Side-chain substitutions in a minibinder against a hemerythrin domain-containing protein

The site on this hemerythrin domain-containing protein posed a problem of mixed chemistry. Its largely helical surface set small alanines and bulkier nonpolar residues among arginines, aspartates and a lysine. A binder had to cover the greasy portions without stranding the neighboring charges away from water or a partner.

Target sequence, possibly one domain of the protein: MTEKYANGAQSPAGELALLCASPFDWLASEYDRLKWACVRLQATVFDDDLLVSMVTSWLRSDIRLHIAQERDELIPFLMERTESDDDVSAFVERLQKNYSLAEVQVEHLLGFMANKTIVPMALRDDILHLAACERQHLALFSAIGLPLLRLRTPTMELGLLSDRLASGRGWALSSISRQLN

Starting binder, 92 residues: MKYSFDEVFEIVREKLLSFFESEEELEEFFEQFKKDFNNPSIKEYYSGTKDGDLEAIADFLWRFLSDEELDQLFELLESDDFDIEEAKKIFR

Backbone model:
Amino acid sequence: MTEKYANGAQSPAGELALLCASPFDWLASEYDRLKWACVRLQATVFDDDLLVSMVTSWLRSDIRLHIAQERDELIPFLMERTESDDDVSAFVERLQKNYSLAEVQVEHLLGFMANKTIVPMALRDDILHLAACERQHLALFSAIGLPLLRLRTPTMELGLLSDRLASGRGWALSSISRQLN
Amino acid sequence: MKYSFDEVFEIVREKLLSFFESEEELEEFFEQFKKDFNNPSIKEYYSGTKDGDLEAIADFLWRFLSDEELDQLFELLESDDFDIEEAKKIFR
């Protein structure tokens, strides 16, 4: 087991400061965290003592959080700032398929691991496959999705993007305001 | 960048195979990335840098390769005396 990149274990103040200063730098850091979570899991996926709690944390706090952030915050933000019937719509349709498939994989794993302490050996290939799919998705979004967002987000709206991302994480706006002045 | 996307993908092919169920899926993924990169908005974004093709491939490969592997790849791609067949051996 490599070092734990916790499920958002960075201090809330540090994450808020970076997010408010630069939402795109925060997103790059978050995507790097997501990659490393996949790397650590892939390295240990066949260990005899792989804990259900570790995989469940990854599924809920990394995979689902990532899907929710893109599907519920980033994609709508982008689509509000793009013309219909352009190349962005086709790209978004492919992403929505990826989210739907990933959710099916997550539900399958959570269901089969329920009430177990050690991950059944029969699920290890499915976990490895989902981690590989996540890394494919991170590559696609890093090279295509984030550039589209950067291009379509005016400088004056960076604060709005930061607020949307903070709200999606459940960080209170009043706490954010007091802390960030 | 003095190498095409196809040449770079050939160099890293063996490293990336484990992320896909087949060579055919990997090929489809590379072909789709090239189509996405030809999107006018994406070309506009990357044209704002000195070597936009290199930046695009770095952003793409960063999620598959370690920082050290990516640094090594870029040193090879910028070398005047390195060939693609030797590069492929390094990234097997």

All structures and outcomes here came from prediction, and real binding may differ.

In the starting model, binder helices 2 and 3 converged on target I144 and its neighbors, while helix 4 lay across target R135, A139 and A143. Each mutant was built on the template, meaning the best design up to that point. Substitutions always refer to the binder.

1. Relative to the template, I42Y/Y45V was predicted to bind far worse. In helix 3, I42 had rested against target I144 and L148, and Y45 against target P147 and R150. The mutant had no reliable docked arrangement. A large phenol may have crowded the first site while valine fell short of the second, though the two effects could not be separated.

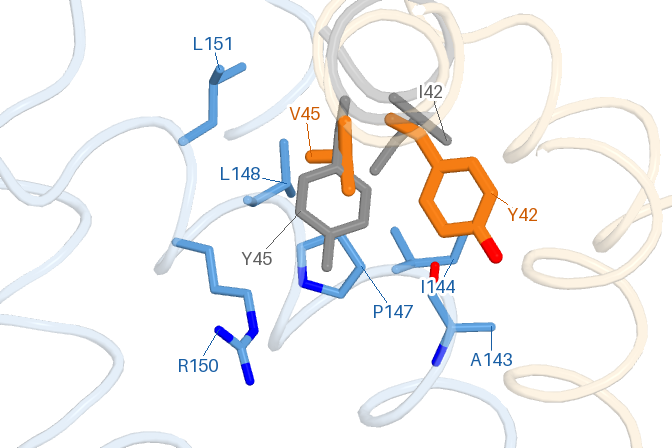
I42Y/Y45V overlaid on the template's pose near target I144, P147, L148 and R150, with old side chains gray, new ones orange and target residues blue. These views use one predicted model apiece and draw its polar contacts as dashes; only those that persist from model to model count as bonds in the text.

2. F20K/I42K was likely a major setback for predicted binding. The loop residue F20 had lain against target Q136, and the model could no longer place the binder with confidence. Both substitutions exchanged a hydrophobe for a charge, which would plausibly be costly at position 42, facing the hydrocarbon of target I144 and L148. The starting design remained the template.

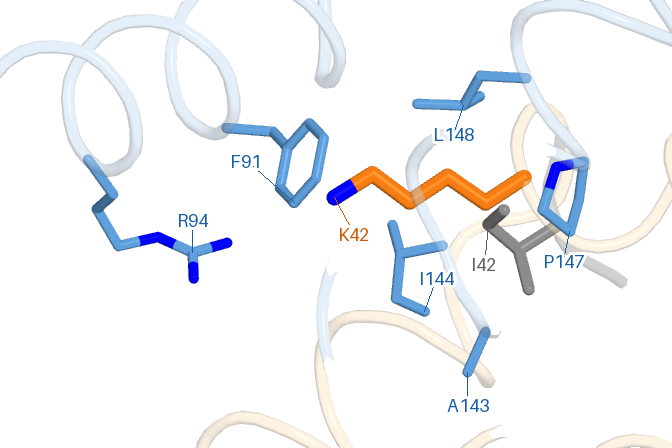
I42K overlaid on the template's pose, with target A143, I144, P147 and L148.

3. For S41L/A58L, the model expected binding to rise. S41 in helix 3 had made a hydrogen bond to target R152, whereas leucine packed against target D86, L148, L151 and R152. Nearby, binder N39 gained hydrogen bonds to the backbone of target D86 and D87. Position 58 in helix 4 had no persistent target contact before or after. Wider nonpolar coverage at 41 was the simplest explanation, but L58 might have helped through the binder's fold. This mutant became the template.

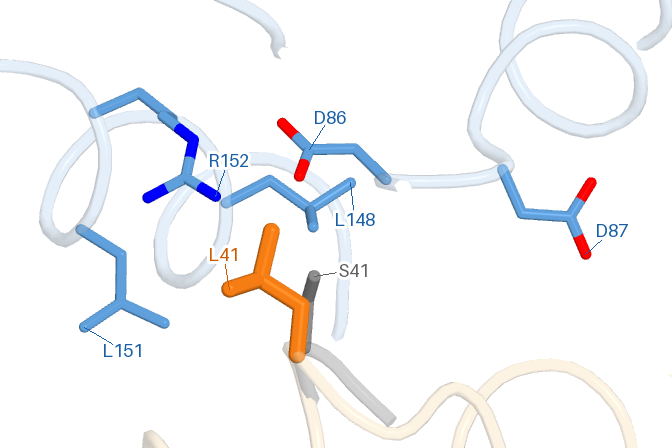
S41L with target D86, D87, L148, L151 and R152.

4. Compared with the new template, Y45E/Q72I was expected to bind much more weakly. Y45 had covered target P147, R150 and L151, while Q72 in helix 5 had no lasting contact. No dependable binding geometry emerged. Glutamate might have paired with R150, but this second poor result at 45 suggested that the ring's broad surface mattered more.

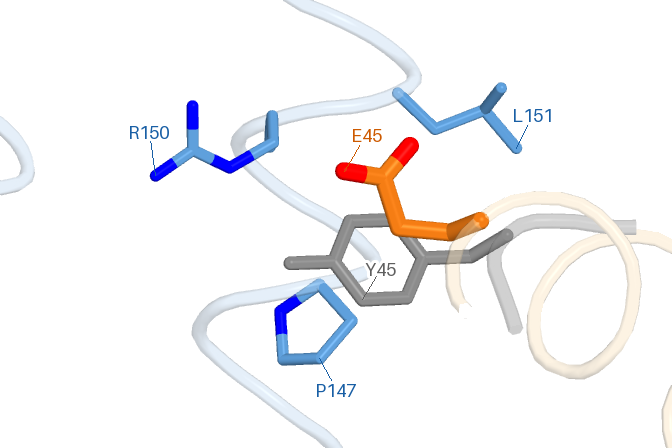
Y45E with target P147, R150 and L151.

5. W62M/R63D was likely a large step backward in modelled affinity. In helix 4, M62 kept the backbone hydrogen bond to target K35. R63 had reached target Y31, L138 and A139 and hydrogen-bonded to S142; aspartate retained only the A139 contact and the backbone bond to R135. Binder D59 also lost target A143, and binder F64 lost target R135. A short, charged side chain seemed a poor replacement for arginine's long aliphatic stem.

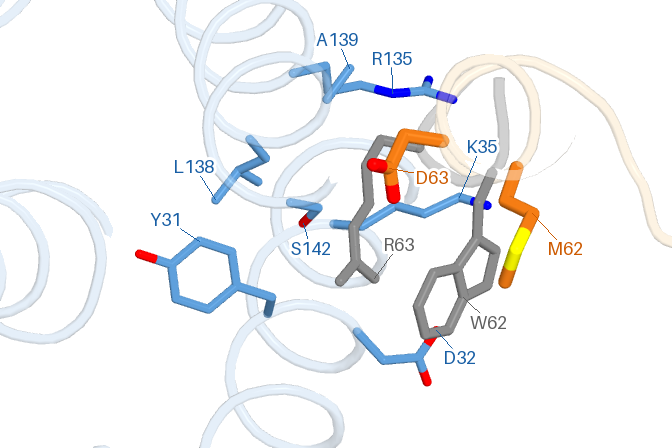
W62M/R63D with target Y31, K35, R135, L138, A139 and S142.

6. With Q32K/Y46R, predicted binding fell sharply. Q32 in helix 2 had leaned on target R94. Y46 in helix 3 had packed against target P147 and hydrogen-bonded to the backbone of A143. The mutant's placement was uncertain. Lysine may have been repelled by R94, and arginine may have failed to reproduce tyrosine's pairing of a flat ring with a well-placed hydroxyl.

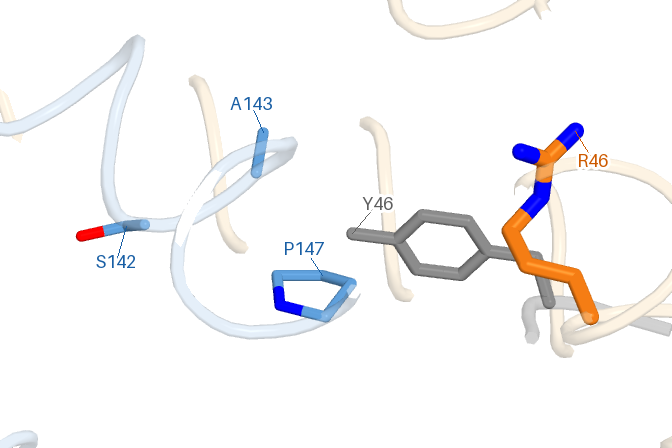
Y46R overlaid on the template's pose, with target S142, A143 and P147.

7. Against the template, F19M/D36L was predicted to bind far less well. M19 in helix 1 preserved the contacts with target A132, R135 and Q136. L36 in helix 2 kept target I144 and added F91, but gave up aspartate's salt bridge to target R94. Binder F33 lost I144 as well. Binder Q32 gained a hydrogen bond to R94, and W62 and R63 picked up packing, but these apparently could not make up for the missing charge pair.

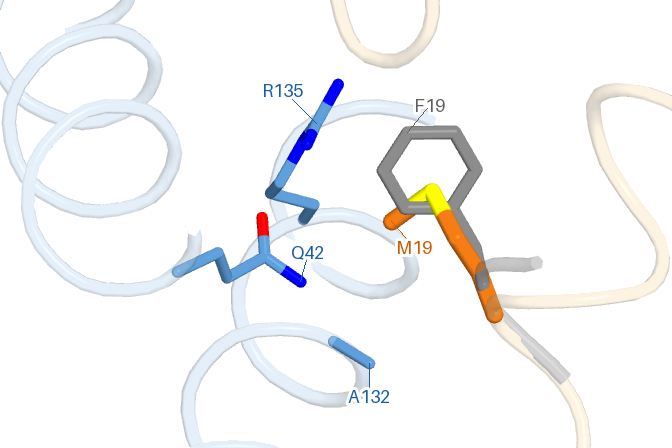
F19M with target Q42, A132 and R135.

8. F29M/F33Q was likely a severe setback for computed binding. These helix 2 phenylalanines had contacted target Q136 and I144, respectively, and without them the model found no convincing complex. Glutamine would put a polar amide against an isoleucine, and removing both rings might also have loosened the binder's own core.

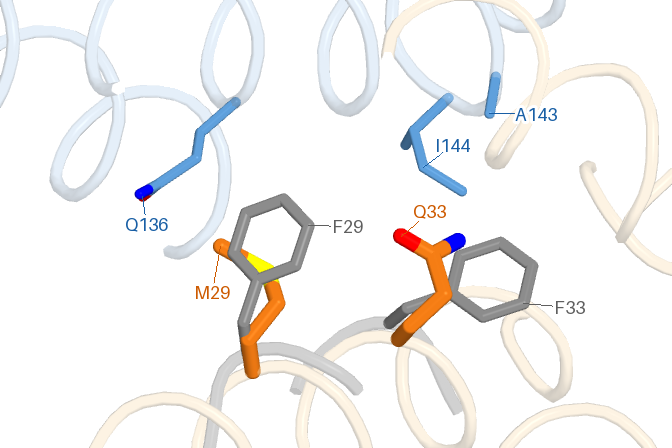
F29M/F33Q with target Q136, A143 and I144.

9. For F19Y/N39G, the model expected a steep drop in binding. Y19 kept the old contacts and added a hydrogen bond to target R135. G39 lost the loop's bonds to the backbone of target D86 and D87, and binder F60 came away from target A143. Removing the asparagine anchor was the more evident liability, although both mutants that altered F19 had now fared poorly.

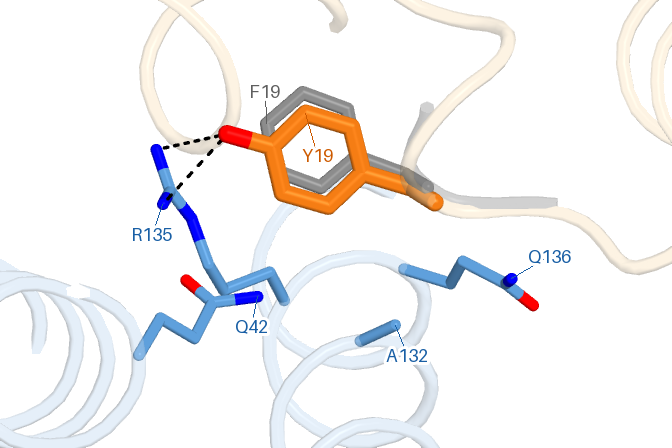
F19Y with target Q42, A132, R135 and Q136.

10. Relative to the template, F60S/F64L was predicted to bind worse. In helix 4, F60 had covered target A143, but serine only grazed A139 and A143. L64 retained the packing against target R135, Q136 and A139 and the backbone bond to R135. Binder F33 and F37 gained nonpolar contacts, which perhaps cushioned the loss of aromatic surface.

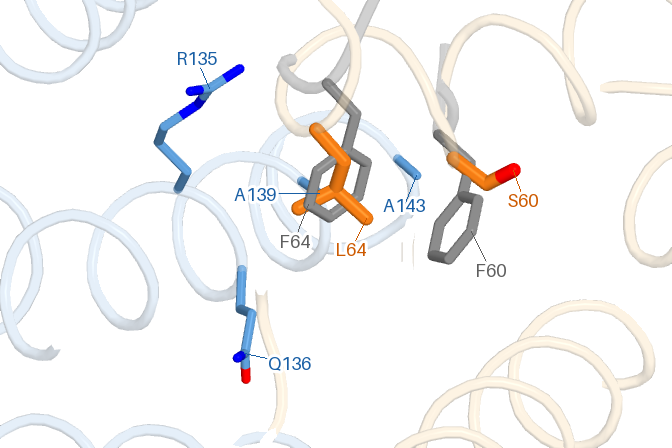
F60S/F64L with target R135, Q136, A139 and A143.

11. F33W/D36A was likely a substantial loss for predicted binding. Both new residues still touched target I144, but the salt bridge to target R94 disappeared, again with binder Q32 hydrogen-bonding there instead. Binder N39 lost its bonds to target D86 and D87, and binder L41 lost target L151. The result reinforced the case for aspartate at 36, although tryptophan's bulk could also have displaced this edge of the interface.

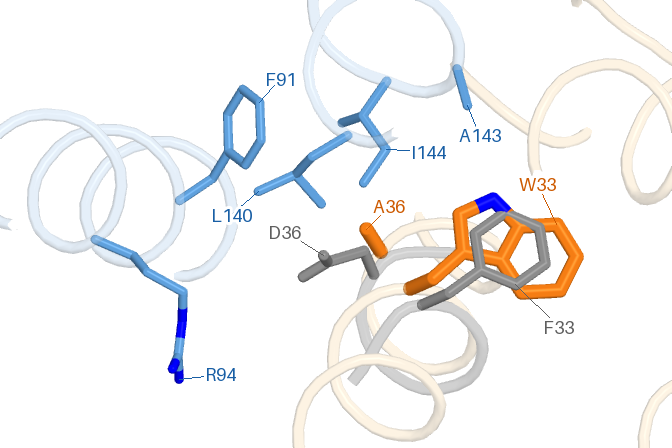
F33W/D36A with target F91, R94, L140, A143 and I144.

12. With I42F/L65E, binding was predicted to fall heavily, and no trustworthy pose remained. The loop residue L65 had bonded to target K35 through its backbone, which glutamate could in principle also do. Suspicion therefore fell more on position 42, where even a nonpolar ring may not have fitted against target I144 and L148.

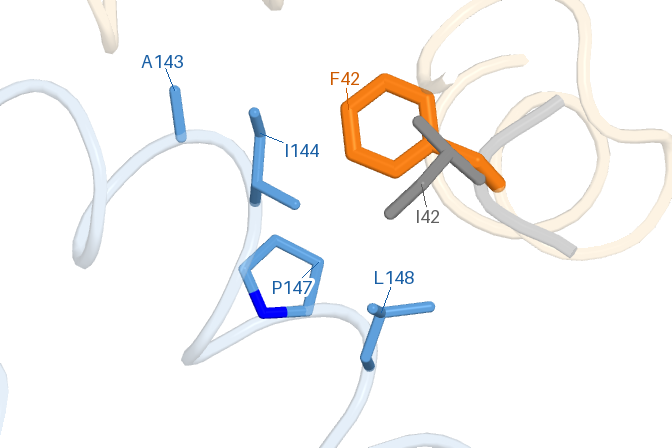
I42F with target A143, I144, P147 and L148.

13. Compared with the template, F33Y/L65I was expected to bind about the same. Y33 still packed against target I144, and I65 kept the backbone bond to target K35. Preserving ring size at 33 and aliphatic character at 65 appeared to be enough. With no clear gain, neither substitution was carried forward.

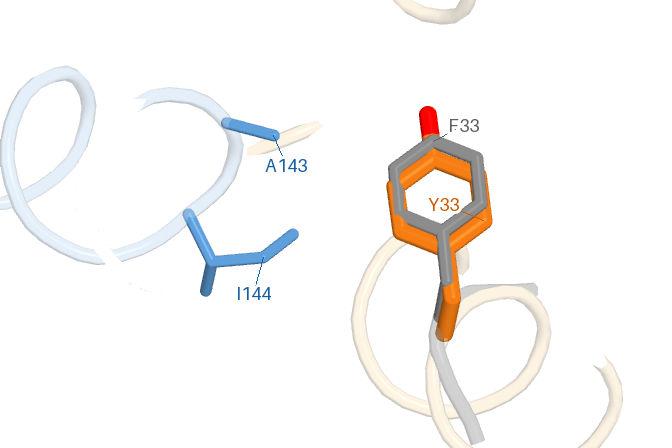
F33Y with target A143 and I144.

14. I42M/F64Y was likely a major setback for computed affinity. The model gave no credible placement, leaving the contacts of I42 with target I144 and L148, and of F64 with target R135, Q136 and A139, without clear counterparts. Flexible methionine may have lacked isoleucine's compact, branched fit, or the added hydroxyl at 64 may have been hard to bury.

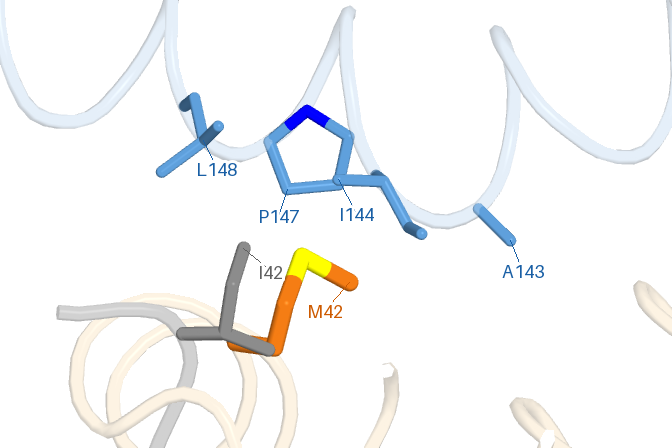
I42M with target A143, I144, P147 and L148.

15. For F29Y/F60V, the model expected binding to hold roughly steady. Y29 stayed against target Q136 and added a hydrogen bond to its backbone. V60 made only glancing contact with target A139 and A143, while binder F33 reached target L140 and binder F37 reached A143 and I144. These gains may have offset the smaller side chain, suggesting that a ring at 60 was dispensable in this setting. The template stayed unchanged.

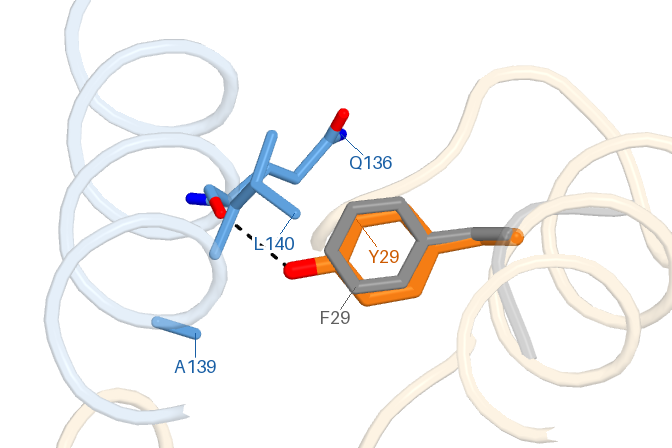
F29Y with target Q136, A139 and L140.

16. Relative to the template, E44K/R63F was predicted to bind better. Position 44 in helix 3 made no consistent target contact in either form. F63 gave up arginine's hydrogen bond to target S142 but packed against Y31, K35, L138, A139 and S142, keeping the backbone bond to R135. Binder F60 lost target A143. Taken with R63D, this suggested that position 63 benefited from reach and nonpolar area, though a contribution from K44 could not be excluded. Both substitutions were kept.

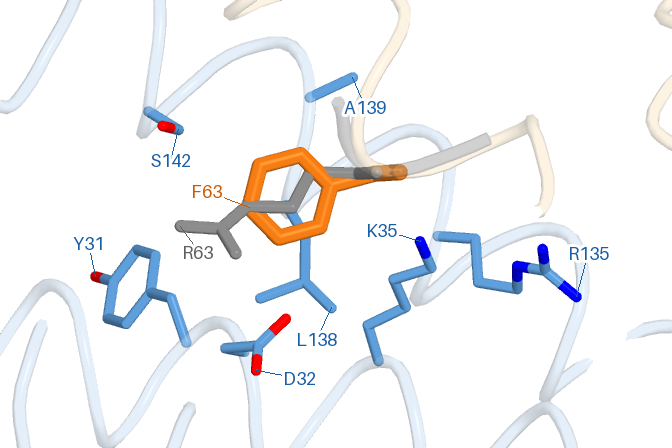
R63F with target Y31, K35, R135, L138, A139 and S142.

The best design overall was mutant 16, carrying S41L/E44K/A58L/R63F. It had a confidently modelled interface and was predicted to bind far better than the starting design.

Final sequence: MKYSFDEVFEIVREKLLSFFESEEELEEFFEQFKKDFNNPLIKKYYSGTKDGDLEAILDFLWFFLSDEELDQLFELLESDDFDIEEAKKIFR

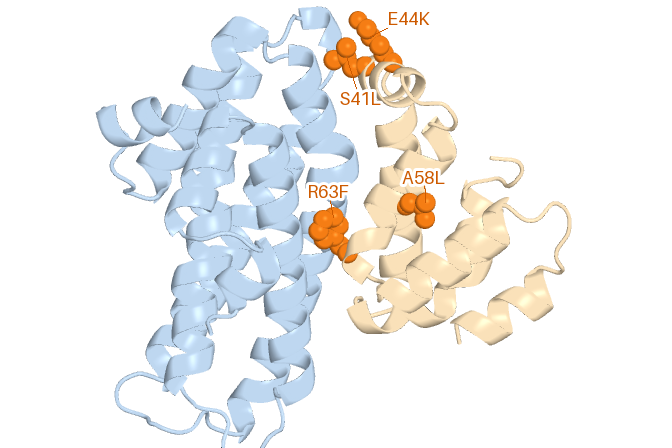
The whole final complex, with the target pale blue, the binder pale orange and side chains that differ from the start as orange spheres.

Because substitutions came in pairs, the preferences at individual positions remained inferences. The predictions favored a continuous nonpolar cover over target I144, P147, L148 and L151, supplied by binder leucine at 41, isoleucine at 42, tyrosines at 45 and 46, and phenylalanine or tyrosine at 33. Position 42 looked especially demanding, since mutants with aromatic, charged or flexible replacements all lost a reliable pose.

Around target Y31 and the stretch from R135 to S142, the predictions favored phenylalanines at binder 63 and 64, with F19 beside target A132 and either phenylalanine or tyrosine at 29 against target Q136. Positions 60 and 65 seemed more forgiving of other hydrophobes. The polar anchors worth keeping were binder D36 opposite target R94, binder N39 on the backbone of target D86 and D87, and the bond from binder Y46 to the backbone of target A143.

The predictions argued against charges on the nonpolar patch, short side chains at 45 or 63, and trading the D36 salt bridge for hydrophobic contact. Both predicted gains included a hydrophobe that replaced a hydrogen-bonding side chain and covered more of the target, with the anchors at 36 and 39 left in place.